The target was a HigA family antidote from Bacteroidota, the antitoxin half of a toxin–antitoxin addiction module. The site was a largely helical surface with adjoining loops, mixing hydrophobic and charged side chains.

Target sequence: MKRQMRNIHPGEILREEVIYANEISVTDAAEMLGISRQSLNKIIHEKSDITPEMSFRIAKVFGGTADIWANMQTKFNLQLAAEKTRELNLKPFDYKHSA

The starting nanobody: EVQLVESGGGLVQPGGSLTLSCAASGFTSSAVFMAWYRQAPGKKRELVAGVFFRGFAVYMDSVKGRFTISRDNAKNSVYLQMNSLRAEDTAVYYCAAQQSGGFGEYYWGQGTLVTVSS

The two are predicted to dock like this:
Amino acid sequence: MKRQMRNIHPGEILREEVIYANEISVTDAAEMLGISRQSLNKIIHEKSDITPEMSFRIAKVFGGTADIWANMQTKFNLQLAAEKTRELNLKPFDYKHSA
Amino acid sequence: EVQLVESGGGLVQPGGSLTLSCAASGFTSSAVFMAWYRQAPGKKRELVAGVFFRGFAVYMDSVKGRFTISRDNAKNSVYLQMNSLRAEDTAVYYCAAQQSGGFGEYYWGQGTLVTVSS
Repeated sequence: MKRQMRNIHPGEILREEVIYANEISVTDAAEMLGISRQSLNKIIHEKSDITPEMSFRIAKVFGGTADIWANMQTKFNLQLAAEKTRELNLKPFDYKHSA
Repeated sequence: EVQLVESGGGLVQPGGSLTLSCAASGFTSSAVFMAWYRQAPGKKRELVAGVFFRGFAVYMDSVKGRFTISRDNAKNSVYLQMNSLRAEDTAVYYCAAQQSGGFGEYYWGQGTLVTVSS
């Protein structure tokens, strides 16, 4: 489906649905998460991944579960990797002739 | 005092539909994240669906395409439309929410029973 083609980085969701929607400053949000403003800026502008540890911090402070945040990041990264991999001419290994 | 009140549970045949509702009161601001969890007897409580303030929704794999979560921010309410119900959907369904500006704690409703049986 065409809507499913947009690849959504979880930093967009954190920025739009959590920080901006609730009028929290980036400085305050970073303090709540225990990270620098610069580190949070990288995440919310999609220049850094939400790591597994950050997934737990975001879930604790702002909500959701660590799995929700981590899975959004994994889905984003897998979609990027799938796009790149389609351009390669990789061939499957044939396990039938391993002897 | 923050309170979450679920409604809409009941007995339904396989393939049937139910709509769960949850009204939140006592919040000083809108909830950042609202969700439905469920717990079948002898099993762990699991996230069924969640929705962020502007409507971005997440679902567990087994309910994708069958369930739809939505929220009404003016009423501070969350809804779960459950279609194509199966016996394995039988559980107590709990509403959960986090208050904006709070740190980490979910508020939970008392639960509403959904039984899917012939």

All structures and changes in binding came from computation, not measurement. Each design was compared with the template, the best variant up to that point. Numbering is sequential along each chain, not by an antibody scheme.

The first design, F52→K + F56→R, changed two CDR2 rings that lay against target I13 and E17, with F52 also reaching W69 and F56 reaching M72. Predicted binding, given this pair, dropped sharply, and no reliable pose emerged. Charged side chains probably suited this mostly hydrophobic patch poorly, despite the glutamate nearby.

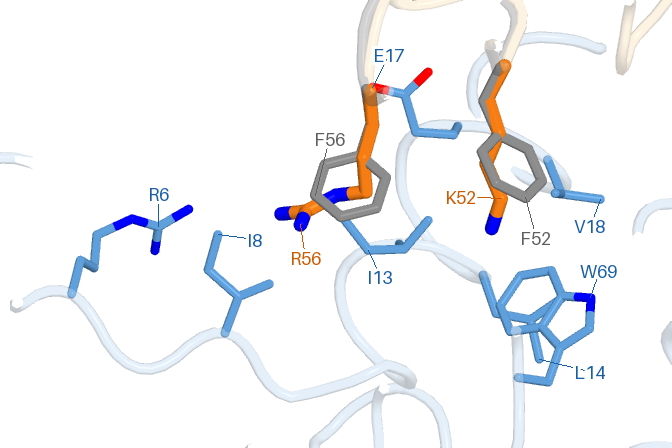
F52→K + F56→R overlaid on the template's pose near target I13, E17 and W69, with old side chains gray, new ones orange and target residues blue. Each close-up shows one of several predicted models, with close polar atoms joined by dashes; the text goes by what most predictions agree on, which may be fewer bonds.

In CDR1, V32→W enlarged a valine that rested on target V18. When it came to this mutation, modelled binding got worse. The pose was uncertain, but tryptophan may have been too bulky for the space.

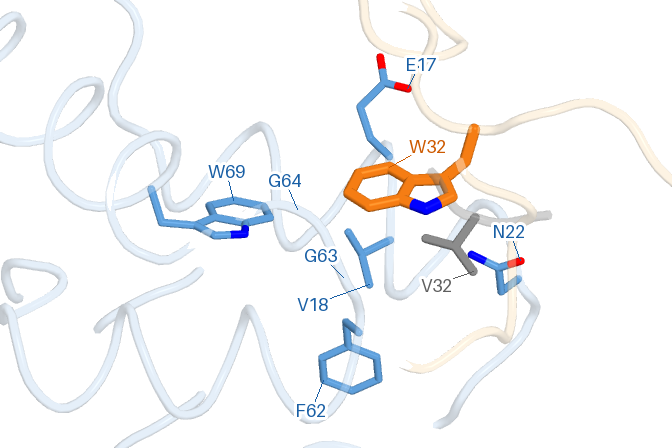
V32→W near target V18, N22 and F62.

Through F52→D, the binder traded its ring against target I13, E17 and W69 for a short acid, and its predicted affinity fell steeply. No dependable pose remained. Aspartate would both give up hydrophobic packing and bring a negative charge toward E17.

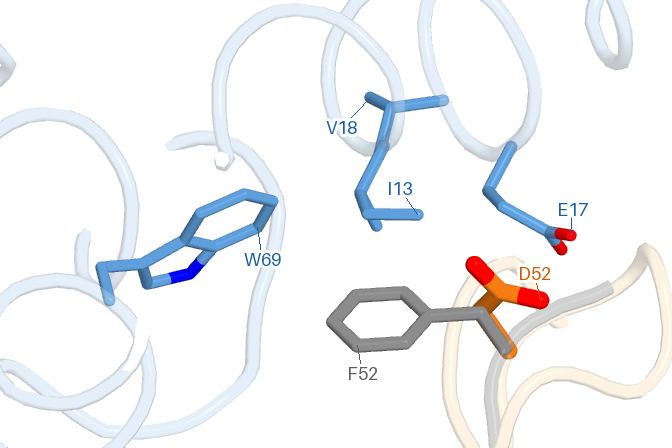
F52→D overlaid on the template's pose, with target I13, E17, V18 and W69.

F33→D + F53→L altered a CDR1 ring lying on target G64 and I68, and a CDR2 residue that touched target A21 and hydrogen-bonded to E17 through its backbone. With both introduced, the prediction was looser binding, without a trustworthy pose. Burying aspartate was a plausible cost, though this design could not separate the two effects.

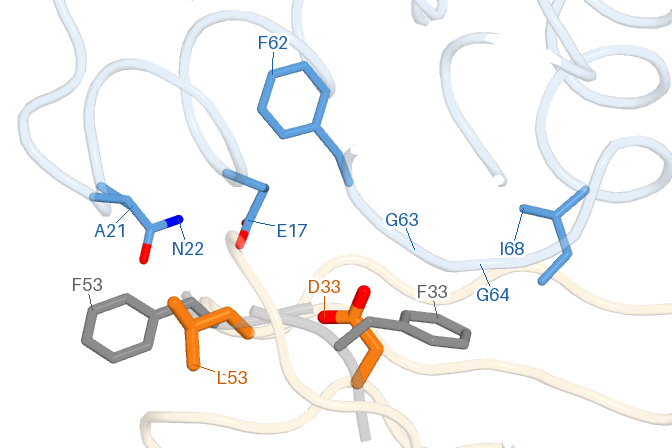
F33→D + F53→L beside target E17, A21, G64 and I68.

Next came F56→L + F103→P. Binder F56 met target I13, E17 and M72, while F103 in CDR3 only grazed target K60 and V61. The pair appeared detrimental to computed binding, and its contacts could not be placed reliably. Leucine may have covered less surface, or proline may have bent the loop unfavorably.

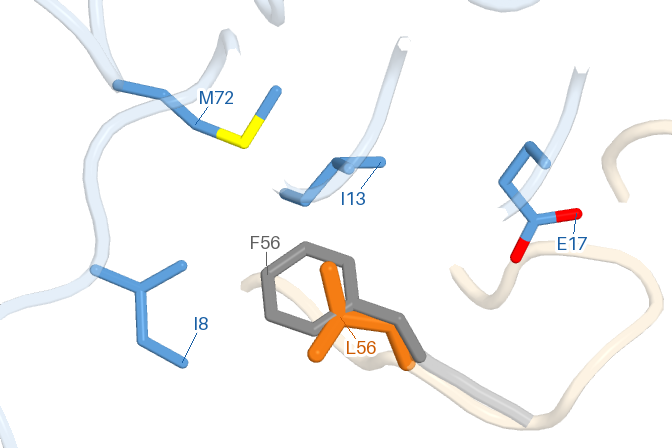
F56→L among target I8, I13, E17 and M72.

F52→T put a small, neutral side chain where the ring met target I13, E17 and W69. Given threonine, predicted binding dropped heavily, leaving the pose unresolved. Charge alone therefore seemed unlikely to explain the earlier losses here: the large hydrophobic ring itself probably mattered.

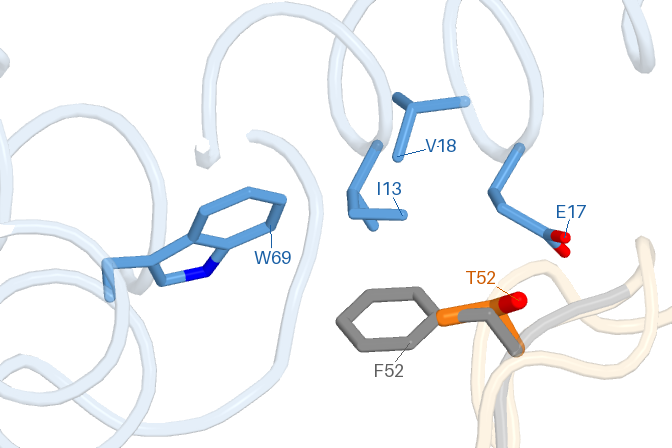
F52→T overlaid on the template's pose, facing target I13, E17, V18 and W69.

F33→H offered target G64 and I68 a different ring in place of CDR1's phenylalanine. With histidine, modelled binding got worse. There was no firm pose to inspect, but a smaller, more polar ring would plausibly make a poorer partner for isoleucine.

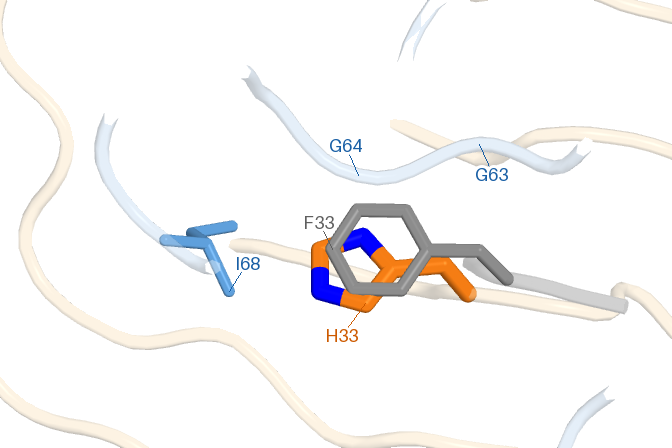
F33→H next to target G63, G64 and I68.

S100→I + F103→G modified CDR3, where the serine hydrogen-bonded to target N22 and the phenylalanine brushed target K60 and V61. Predicted affinity rose substantially, and this design became the template. Binder I100 now packed against N22, while G103 barely reached K60. Added nonpolar contact, a freer loop or both could have helped, but neither mutation was tested alone.

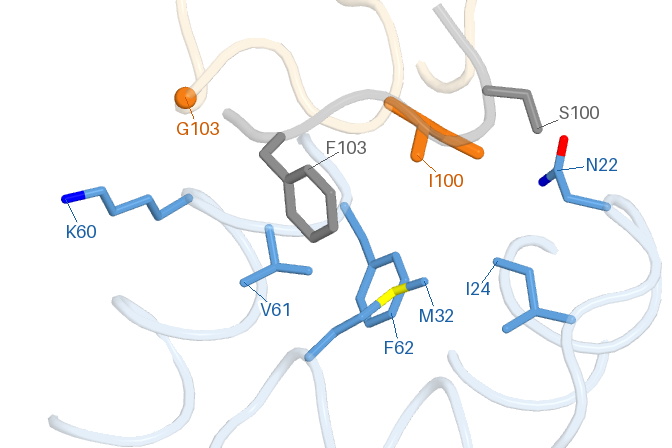
S100→I + F103→G near target N22, K60, V61 and F62.

G101→S added a side chain to a CDR3 glycine whose backbone hydrogen-bonded to that of target V61. Introducing it gave much looser computed binding. Serine made no lasting contact, and binder Q98 lost its packing on target G64. The loop may have needed a backbone shape that glycine adopts most easily.

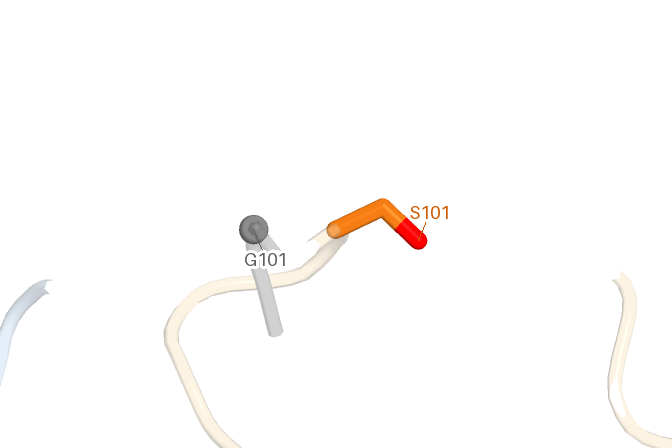
G101→S, with the template overlaid on the new pose.

Y106→F removed the hydroxyl from a CDR3 ring resting on target T65. The mutation appeared beneficial to predicted binding and was carried forward. Phenylalanine kept the same packing, so the contacts did not explain the gain. Perhaps the hydroxyl had been costly to draw out of water.

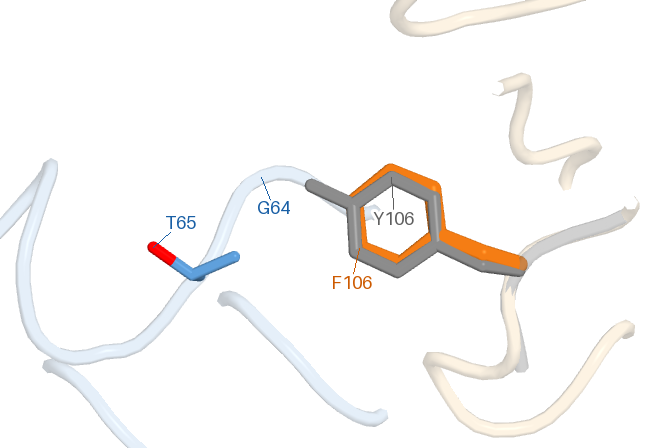
Y106→F beside target G64 and T65.

G101→A placed a methyl group on the CDR3 glycine, which in this template only skimmed target V61. Modelled binding, given alanine, dropped sharply. A101 held no stable contact, and hydrogen bonds from binder R54, G55 and G104 to target E16, E17 and K60, respectively, disappeared. Even a minimal side chain seemed to disturb the loop and the wider fit.

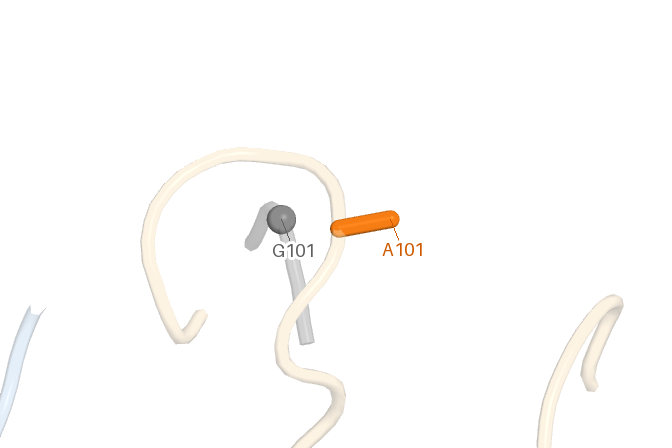
G101→A, with the template superimposed on the new pose.

V32→L + G103→D changed two light contacts: CDR1's valine near target N22, F62 and G63, and CDR3's glycine near target K60. For this pair, predicted binding got much worse. Yet L32 packed against target V18, F62 and G63, and D103 formed a salt bridge with K60. Binder G55 lost its backbone hydrogen bond to target E17, suggesting that local gains came at the expense of CDR2's fit.

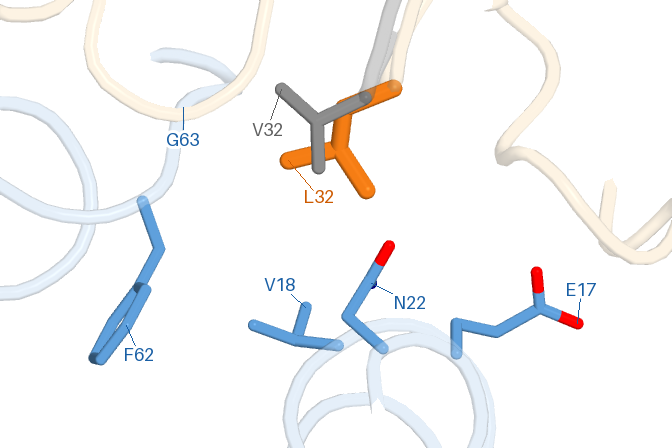
V32→L among target V18, F62 and G63.

V32→I + F33→S modified that same lightly engaged valine and its neighbor, the ring on target G64 and I68. Computed affinity fell a long way, with no convincing pose. Losing the ring fitted the other results at binder position 33, although isoleucine may have contributed.

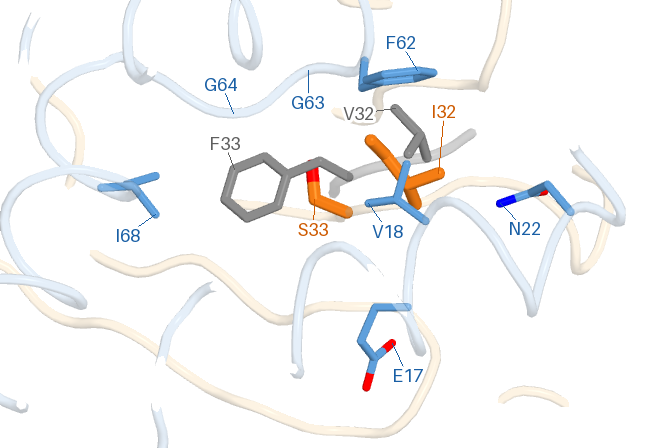
V32→I + F33→S near target V18, G64 and I68.

S30→L + V58→F paired a CDR1 position lacking steady contact with a CDR2 valine touching target I68. Introducing both produced looser predicted binding. L30 still found no consistent partner and F58 still met I68, so the contacts left the decline unexplained.

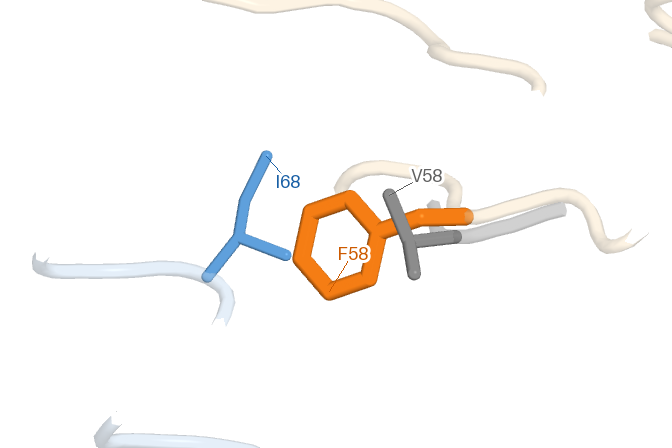
V58→F beside target I68.

V32→W + G104→T replaced the valine grazing target N22, F62 and G63, along with a CDR3 glycine bonded backbone to backbone with target K60. The combination appeared highly detrimental to modelled binding. W32 leaned on target V18 and G63, while T104 touched K60 without the hydrogen bond. Binder V58 gained target M72, but F52 lost target I68 and G55 lost its bond to target E17. Extra bulk at either position may have shifted the binder.

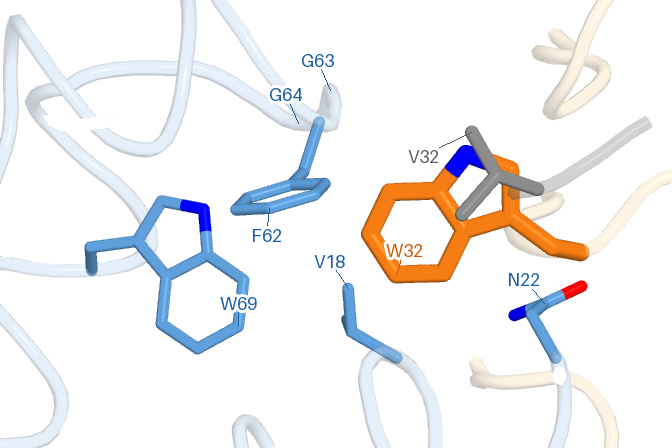
V32→W near target V18, F62 and G63.

F53→L, now on its own, changed the CDR2 residue that touched target A21 and bonded through its backbone to target E17. Predicted binding rose, and the mutation joined the template. Leucine kept both contacts, while binder F56 gained a backbone hydrogen bond to E17. The smaller side chain perhaps let the loop settle, which also pointed to F33→D as the likely liability in the earlier pair.

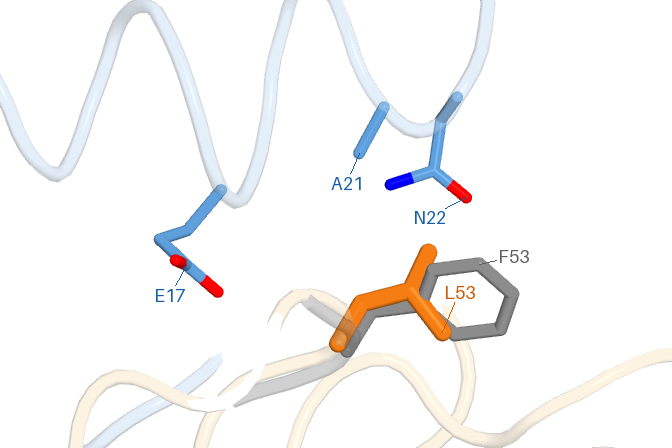
F53→L beside target E17, A21 and N22.

I100→M lengthened the CDR3 side chain lying against target N22 and F62. With methionine, expected binding stayed about where it was, and the template kept isoleucine. M100 retained both partners and also reached target I24, but the cost of ordering a flexible chain may have offset that contact.

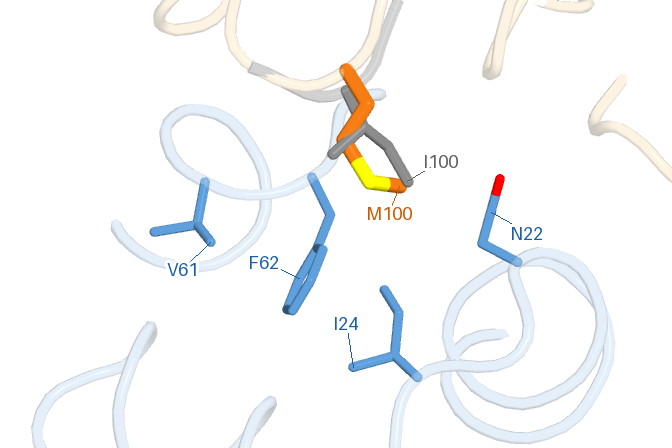
I100→M near target N22, I24 and F62.

R54→Y replaced a CDR2 arginine that formed a salt bridge and a hydrogen bond with target E16, bonded through its backbone to E17, and lay along E17, Y20 and A21. With this modification, predicted affinity fell steeply. Tyrosine kept only the backbone bond and the A21 contact. Binder F52 and L53 lost packing on target V18 and A21, respectively, and G55 lost its bond to E17. Arginine's charge and reach probably helped anchor the whole loop.

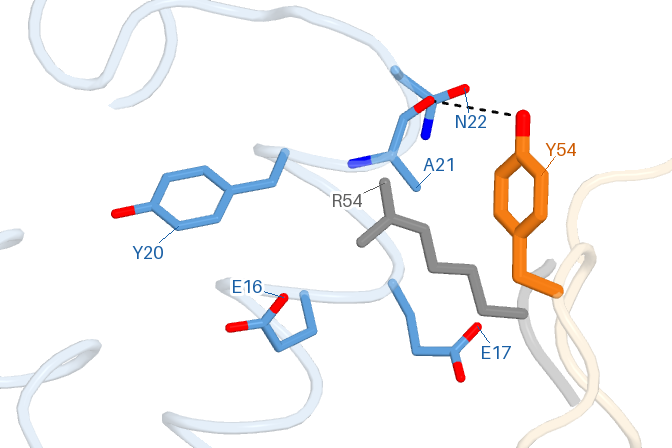
R54→Y beside target E16, E17, Y20 and A21.

The best design overall carried F53→L + S100→I + F103→G + Y106→F. It was predicted to bind far better than the start, with a confidently modelled interface.

Its sequence: EVQLVESGGGLVQPGGSLTLSCAASGFTSSAVFMAWYRQAPGKKRELVAGVFLRGFAVYMDSVKGRFTISRDNAKNSVYLQMNSLRAEDTAVYYCAAQQIGGGGEFYWGQGTLVTVSS

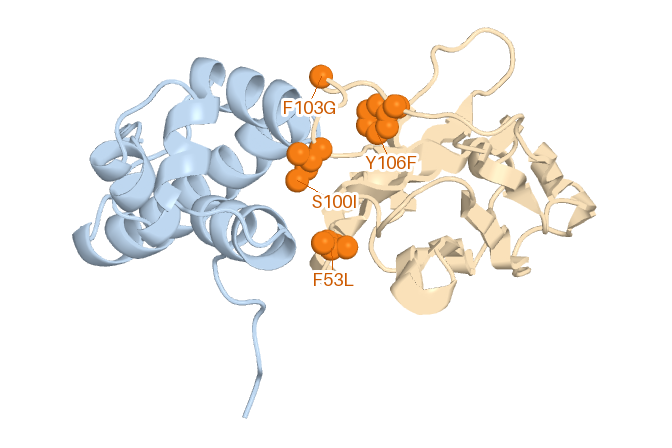
The final complex, with the target pale blue, the binder pale orange and side chains that differ from the start as orange spheres.

Against this target, the predictions favored an aromatic core: binder F52 and F56 over the patch around target I13, W69 and M72, and binder F33 against target G64 and I68. Beside that core, they favored arginine at binder position 54 to pair with target E16, and leucine at 53, within a CDR2 backbone that hydrogen-bonded to target E17. In CDR3, they favored phenylalanine at 106, glycine at 101, and isoleucine or methionine at 100 together with glycine at 103. Keeping glycine at 104 also looked preferable, though its evidence, like that for F56, came only from paired mutations.

The changes to avoid, by these predictions, were polar or charged replacements for the core rings, added bulk at binder position 32, even small side chains at 101, and loss of the arginine. Extra contacts were not enough on their own, since designs that gained them while loosening CDR2's hold on target E17 ranked far lower.